# A minibinder for a Paenibacillus helix-turn-helix regulator

A phenylalanine stands just short of the C terminus of the target, a helix-turn-helix transcriptional regulator from Paenibacillus, on a helical stretch rich in hydrophobic side chains.

Target sequence: MNTEYDEQPVPMTTMDQVIHSFADHYQLTKRESEIMNLMVVYGYSNKELASHCMISEKTVKNHIEKIRNKVGAGSTRKLLSSFIVHQFTAQ

The binder has 92 residues and begins with no dependable placement on the target.

Starting sequence: SKSSTISIIAINLRVLILILEEGDDEEDEEDEKEEDEKDIKEIHKLFRMILRKLYRASGGDEDAIFRALKKVLNKEQYKLIYKYLQKLQKDD

The two are predicted to dock like this:
């Protein structure tokens, strides 16, 4: 029996909870949630997202477009604003 | 905890700054010129709301605010937030 992991205090940031709540609310895929996390937590640009995920910038933009469609946001600015508003509205 | 709450709010301020920076850059903007102006006004309203929440969450402890912002913001972003904090205090 191998118990590699202990109950180390893995800091679950409340931002992780916020991202999971947002993703669940808008039914984002795991990949889309990862993209949201990188944009919000690390402030990655499309170029940085592409580099981190090892995909093209065009593919990044396509992922973001799919997220925007699910959220109903006509721009990345509106998507990020919706993310912020979601945190401060009653759920 | 209050420290965790302050940190989350600080990250949200960085997101708002990133939104403002994207709106100022001319890359990939091609849509919504007139709606951009309305969107910017709404983003500024969010900015003020979140700054007020940060101030309330800290209990007016600017040192706690500064410490949290320093972990998340670069110098230029910090100067922008500091400017808005000063404006909030004057606009009581």
């Amino acid at each position: 029996m191998n118990t590699e992991y202990d109950e180390q205090p893995v800091p679950m940031t409340t931002m992780d909870q916020v991202i999971h709540s947002f993703a669940d609310h808008y039914q984002l895929t795991k990949r889309e949630s990862e993209i949201m996390n990188l944009m919000v937590v690390y402030g990655y640009s499309n170029k940085e997202l592409a580099s981190h995920c090892m995909i093209s910038e065009k593919t990044v933009k396509n992922h973001i477009e799919k997220i925007r469609n699910k959220v109903g946001a006509g721009s990345t600015r509106k998507l990020l604003s919706s993310f912020i508003v979601h945190q401060f509205t009653a759920q | 905890s209050k420290s965790s709450t302050i940190s989350i709010i600080a990250i949200n301020l960085r997101v708002l700054i990133l939104i403002l920076e994207e709106g100022d850059d001319e890359e990939d903007e091609e849509d919504e010129k007139e709606e951009d102006e309305k969107d910017i006004k709404e983003i500024h309203k969010l900015f003020r709301m979140i700054l007020r929440k940060l101030y309330r969450a800290s209990g007016g402890d600017e040192d706690a605010i500064f410490r949290a912002l320093k972990k998340v913001l670069n110098k230029e972003q910090y100067k922008l937030i500091y400017k808005y904090l000063q404006k909030l205090q004057k606009d009581d």

All structures and binding effects here are computed, and only experiment could confirm them. Each step edits the baseline, meaning the best design so far. Residues belong to the binder unless identified as the target's.

## The helical face and its flanking loops

Step 1. If N12->F + L18->K + I43->A + M49->A were made, binding would probably be greatly improved. The binder now takes a defined position. In helix 1, F12 lies against target M15, F83, I84 and Q87, a largely hydrophobic patch that plausibly suits a ring better than an amide. K18 hydrogen bonds to the backbone of target G43, which a leucine side chain cannot do. In helix 2, A43 only grazes target S81 and A49 makes no lasting contact. Credit cannot be divided among the edits, and all four enter the baseline.

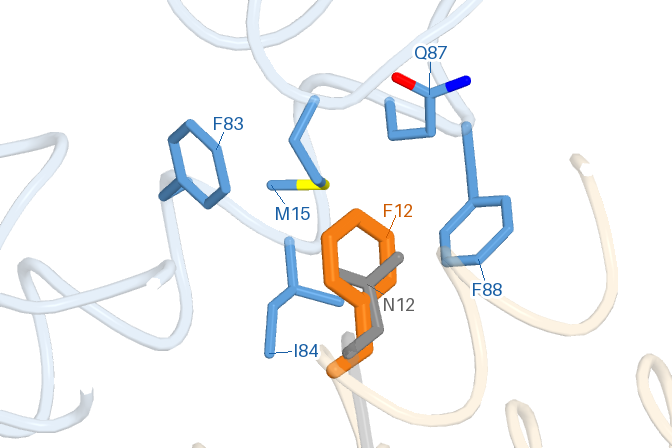
N12->F, with the old side chain in gray, the new one in orange, and target M15, F83, I84, Q87 and F88 in blue. Throughout, dashed lines are the polar contacts of just the one model drawn; the text follows the consensus of the predictions, so the two can differ.

Step 2. The pair S4->H + E27->L is flagged as probably indistinguishable from the baseline in affinity. Both positions lie in loops. H4 gives up the serine's hydrogen bond to the backbone of target T13, while L27 reaches target T76 from a previously unengaged position. The binder shifts, bringing D31 against target S75. The gains may simply offset the loss, and neither edit is kept.

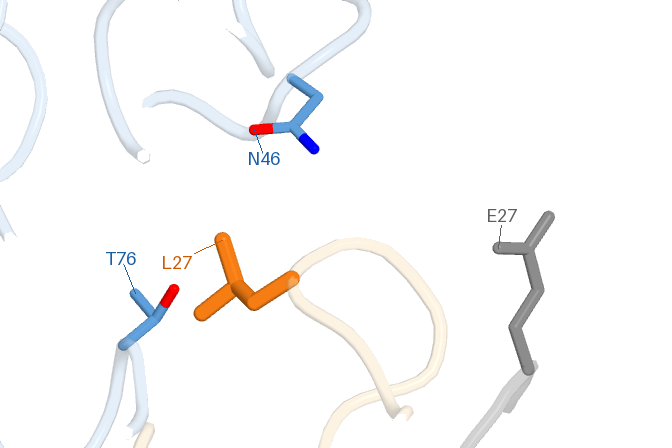
E27->L near target N46 and T76, with the old binder laid onto the new pose.

Step 3. The prediction is that I11->V + F12->M + K18->R + A43->N weakens binding severely. In the baseline, I11 rests on target M15 and V40, next to the patch that F12 covers. The variant has no reliable placement, so its contacts are unknown. Shortening I11 and removing the neighboring ring could thin the hydrophobic face, although the edits at 18 and 43 may also contribute. The baseline stands.

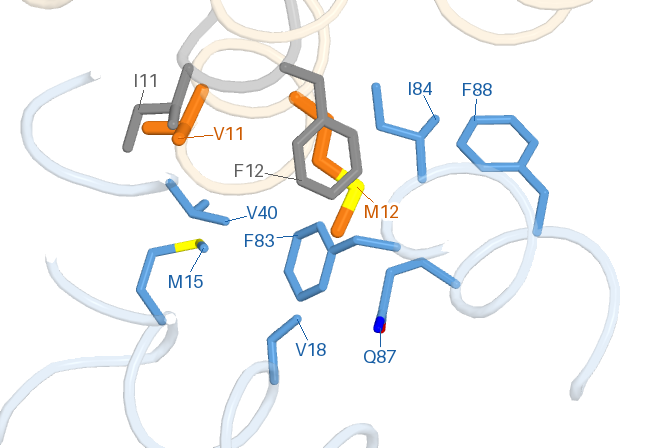
F12->M and I11->V among target residues including M15, V40, F83 and I84.

Step 4. One would expect the L16->Q + D39->F + I50->L variant to bind more tightly than the baseline. In helix 2, D39 hydrogen bonds to target S75 and lies against target R77 and K78. F39 loses that bond, keeps both basic neighbors and adds target S81. Arginine and lysine have long hydrocarbon stems, which may give the ring a suitable surface. Q16 only brushes target I84, where leucine packed, and L50 leaves that residue while staying on target F88.

As the binder shifts, I9, F12 and I19 gain target V10, V18 and S81, respectively. E42 loses its salt bridge to target K78, and L46 leaves target S81 and V85. The three edits are carried forward together.

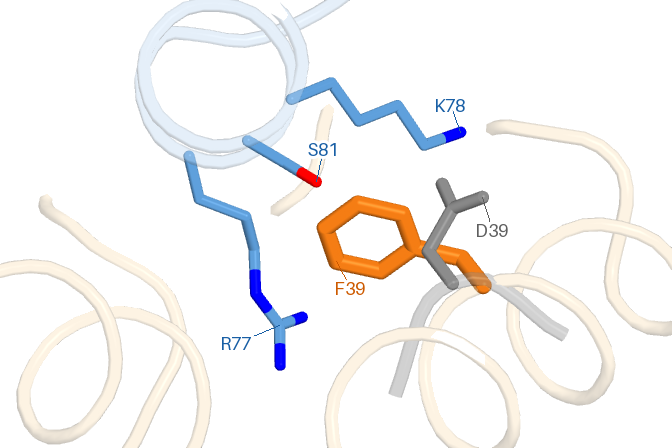
D39->F beside target R77, K78 and S81, with the old binder laid onto the new pose.

## The connecting loop and the adjoining helices

Step 5. Relative to the baseline, D24->R + E29->D is predicted to weaken the association sharply. Neither loop position holds a contact before or after, so local contacts do not explain the result. The whole binder moves: S4, I8 and I9 lose target T13, M15 and V10, while K18, E22 and D36 meet target L80, R77 and K78. Both edits are dropped.

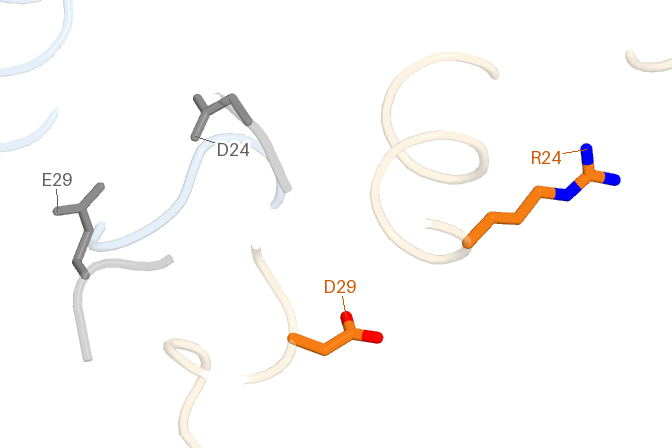
E29->D and D24->R, with the old binder laid onto the new pose and no target residue close enough to draw.

Step 6. If D24->E + L46->R were made, binding would probably be badly compromised. L46, in helix 2, sits among target Y5, I84 and F88, and the variant no longer settles in a dependable position. Placing a charge in these nonpolar surroundings is a likely cost. Position 24 has no lasting contact in the baseline, but it also changes in step 5 and cannot be dismissed. The baseline is unchanged.

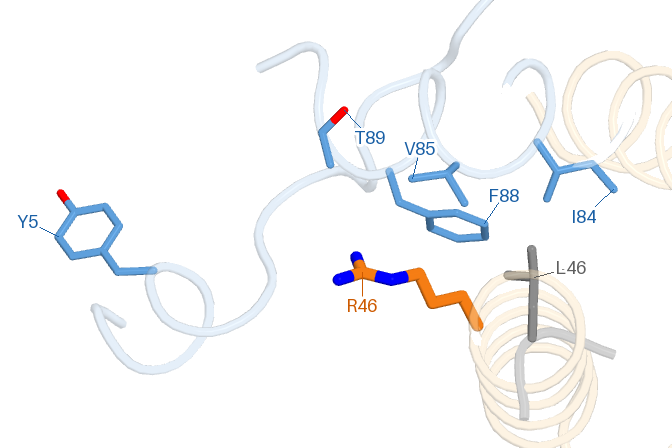
L46->R with target Y5, I84, V85, F88 and T89.

Step 7. The set I19->R + E26->N + F39->H is flagged as probably binding far more loosely than the baseline. I19, in helix 1, covers target L80 and S81 and makes a backbone hydrogen bond to target R77. F39 lies on the same region, while loop residue E26 skims target T76. No convincing complex emerges for the variant. Arginine may be repelled by this basic patch, and histidine offers a smaller, more polar ring. None of the edits is retained.

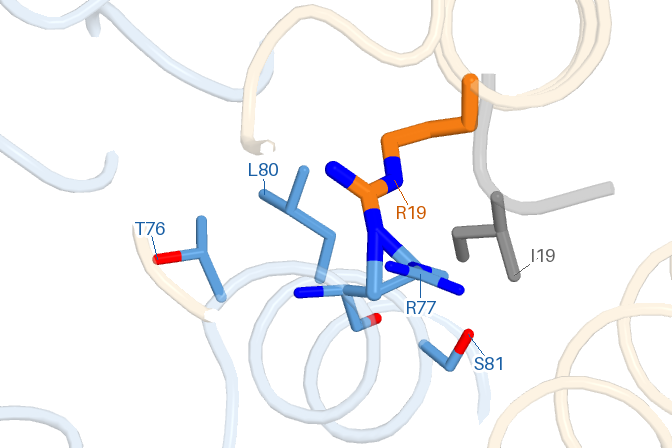
I19->R with target T76, R77, L80 and S81.

Step 8. The expectation is that E42->K + L46->F greatly weakens binding. Both helix 2 positions touch target Y5 in the baseline, E42 with a hydrogen bond, and the variant cannot be placed with confidence. Phenylalanine preserves hydrophobicity but may be too bulky beside target I84 and F88. The charge reversal at 42 could equally be responsible. The pair is set aside.

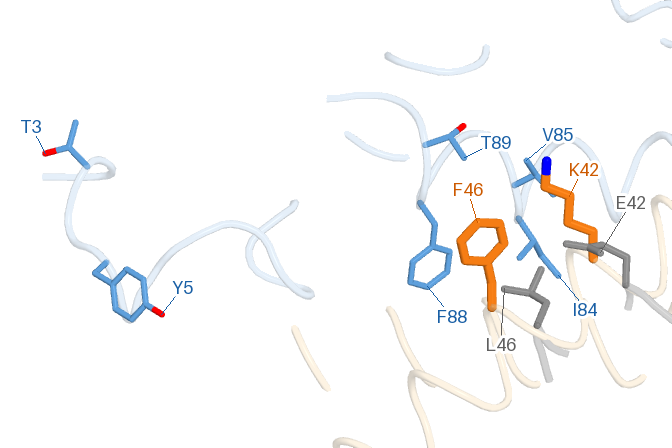
L46->F and E42->K near target residues including Y5, I84 and F88.

## The N-terminal segment and the two helices

Step 9. One would expect the I8->Y + I11->F + I19->S + D31->F variant to bind much more weakly than the baseline. I8 and I11 flank target M15 from helix 1, also touching target T14 and V40, respectively. Loop residue D31 scarcely reaches target G74. The variant has no well-defined binding position, perhaps because the rings crowd one end of helix 1 while serine removes packing at the other. The baseline stays.

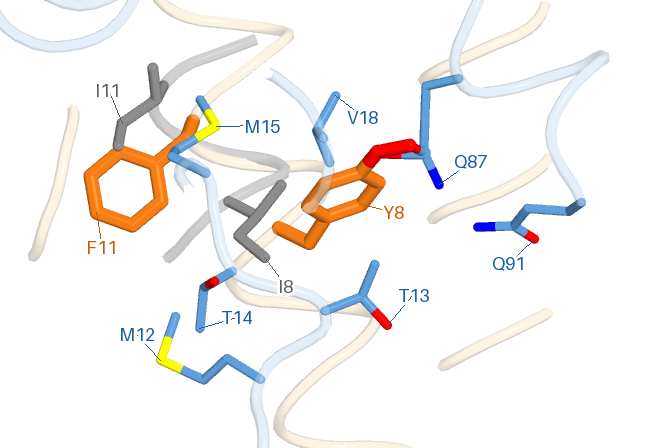
I8->Y and I11->F near target residues including T13, T14, M15 and V18.

Step 10. Relative to the baseline, R14->H + F39->I + K45->M + A49->S greatly weakens the modelled association. R14, in helix 1, hydrogen bonds to the backbone of target V40 and V41 and leans on target Y42. In helix 2, K45 bonds to the backbone of target T3, forms a salt bridge with target E4 and, like A49, touches target Y5. Histidine lacks arginine's reach, methionine has no charge, and isoleucine removes the ring at 39. Any of these may explain why no reliable complex forms, and the edits are discarded.

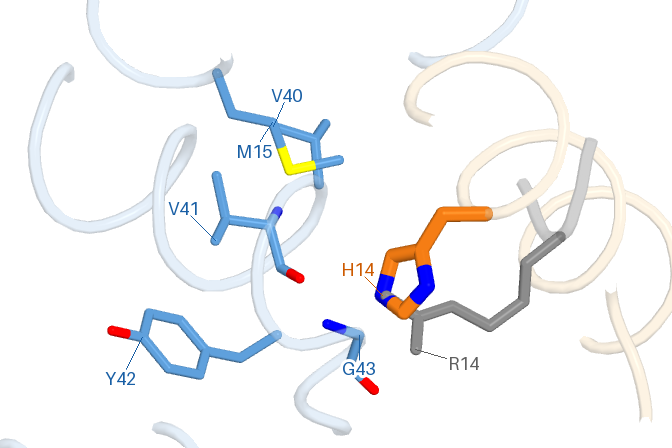
R14->H with target M15, V40, V41, Y42 and G43.

Step 11. If S4->Y + E29->K were made, binding would probably be improved. S4 offers only its hydrogen bond to the backbone of target T13. Y4 spreads across target T13, V18 and Q87 and hydrogen bonds to both the backbone and the side chain of that glutamine. K29 remains unengaged, so tyrosine is the likelier contributor, although it is not tested alone. The binder shifts: A49 gains target F88, I9 leaves target V10, and I11 and F12 leave target M15. Both edits join the baseline.

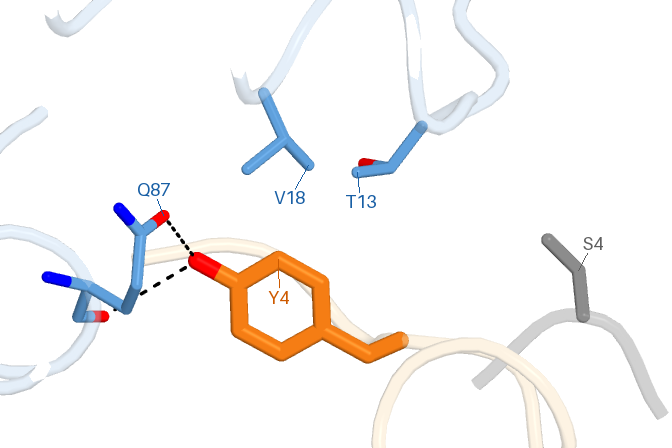
S4->Y with target T13, V18 and Q87, the old binder laid onto the new pose.

## Helix 1 and its surroundings

Step 12. The pair I19->N + G23->F is flagged as probably binding much more loosely than the baseline. Asparagine puts a polar amide where I19 meets target L80 and S81. G23 has no lasting contact, but glycine can permit loop geometry that phenylalanine resists. Either edit could account for the loss of a defined placement, and neither is kept.

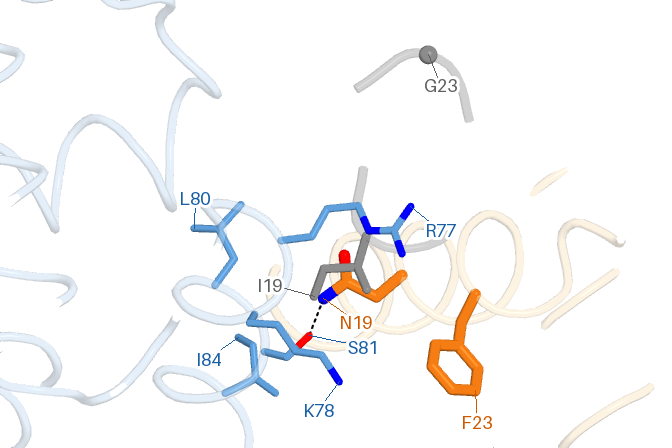
I19->N and G23->F with target R77, K78, L80, S81 and I84.

Step 13. The prediction is that I8->V + K18->N + I19->L + F39->E weakens binding severely. V8 keeps target M15 but loses target T14, and the shorter N18 no longer bonds to target G43. E39 touches only target K78, giving up target R77 and S81. L19 preserves the isoleucine's contacts and adds packing against target R77, which suggests that the cost lies with the other edits. Elsewhere, F12 regains target M15 and Y4 loses its bond to the side chain of target Q87. The baseline holds.

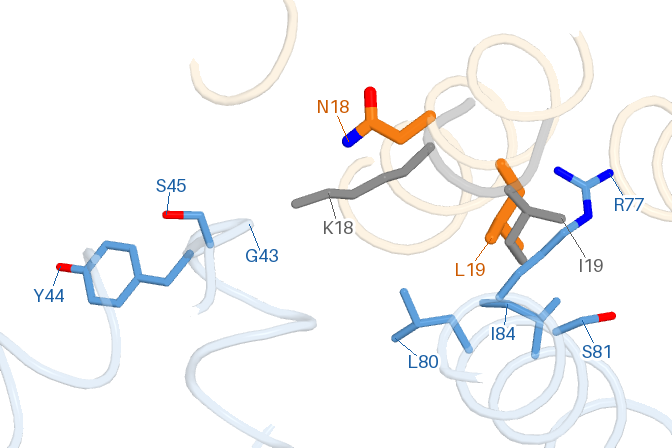
I19->L and K18->N near target residues including G43, R77, L80 and S81.

Step 14. One would expect the F12->Y + R14->K + I19->F + A49->D variant to bind far more weakly than the baseline. It has no trustworthy placement, leaving only the old contacts as a guide. Tyrosine brings a hydroxyl toward target V18, F83 and I84, and lysine lacks the branched hydrogen-bonding head of R14. Position 19 grows bulkier, while aspartate sets a charge beside target F88. Each is a plausible cost, and none is carried forward.

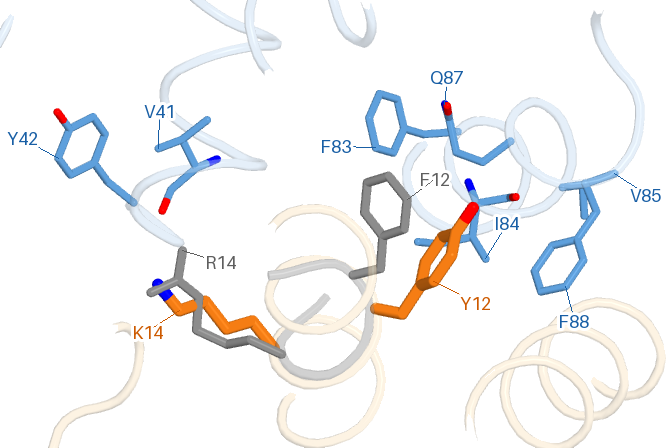
F12->Y and R14->K near target V41, Y42, F83 and I84, with the variant laid onto the earlier design's pose.

Step 15. Relative to the baseline, K2->Y + Y4->F + Q16->R + K53->Y is computed to weaken the association sharply. Phenylalanine at 4 lacks the hydroxyl available for bonding to target Q87, and the edit at 53 replaces a helix 2 lysine that rests on target F88. K2 and Q16 make only glancing contact with target T13 and I84. With no dependable structure for the variant, the missing hydroxyl remains just one candidate cause. The edits are dropped.

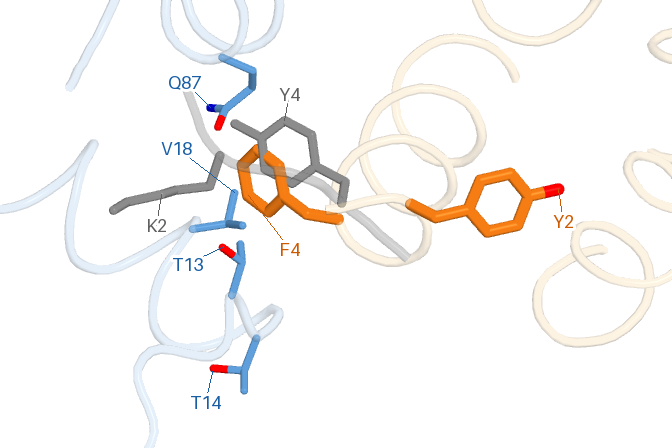
Y4->F and K2->Y with target T13, T14, V18 and Q87, the variant laid onto the earlier design's pose.

Step 16. If F12->Y + R14->I + E26->P + E27->Q were made, binding would probably be severely compromised. Y12 hydrogen bonds to target Q87 but leaves target V18, F83 and I84. I14 merely touches target V41, losing arginine's backbone bonds and its contact with target Y42. Loop positions 26 and 27 stay unengaged. As the binder shifts, Y4 loses target V18 and its bonds to target Q87. New contacts from E22, D36 and F39 to target T76, K78 and S82 apparently fail to compensate, and the baseline is retained.

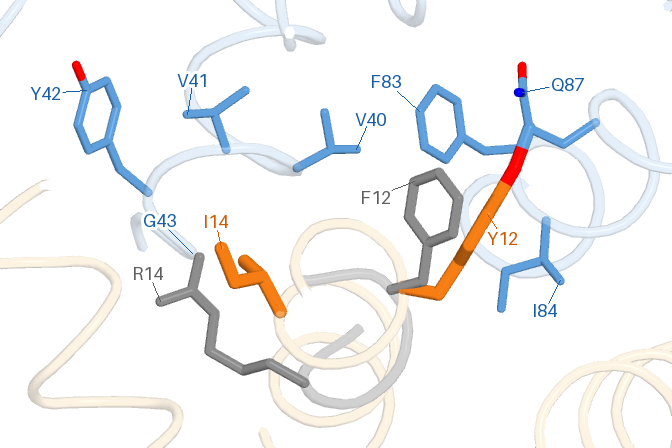
F12->Y and R14->I near target residues including V40, V41, Y42, F83 and Q87.

## The whole interface

The best design is that of step 11, predicted to bind far better than the start and with a confidently modelled interface. It carries S4->Y + N12->F + L16->Q + L18->K + E29->K + D39->F + I43->A + M49->A + I50->L.

Final sequence: SKSYTISIIAIFLRVQIKILEEGDDEEDKEDEKEEDEKFIKEAHKLFRALLRKLYRASGGDEDAIFRALKKVLNKEQYKLIYKYLQKLQKDD

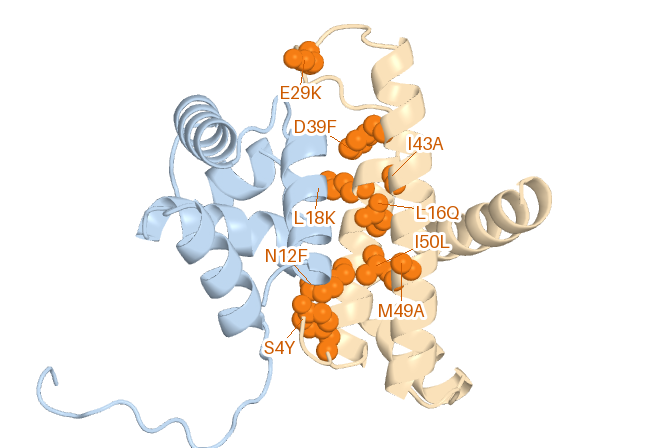
The final complex, with the target in pale blue, the binder in pale orange and side chains that differ from the start as orange spheres.

The predictions favor a hydrophobic face on helix 1, with phenylalanine at 12 against target V18, F83, I84 and Q87, and aliphatic I8, I11, V15 and I19 covering target M15, V40 and L80. Hydrogen bonds border this face: tyrosine at 4 engages target Q87, while the long donors R14 and K18 reach the target backbone at V40, V41 and G43. On helix 2, they favor phenylalanine at 39 against target R77, K78 and S81, with E35 forming a salt bridge to target K78. L46, A49, L50 and K53 gather around target F88, the phenylalanine near the C terminus.

The predictions disfavor designs that replace F12 or R14, even conservatively, put polar or aromatic residues at 19, remove the phenyl ring at 39, or introduce charge at 46 or 49. Loop edits also deserve care, since they can move the binder without touching the target. Because every step combines edits, these preferences for individual positions remain inferences.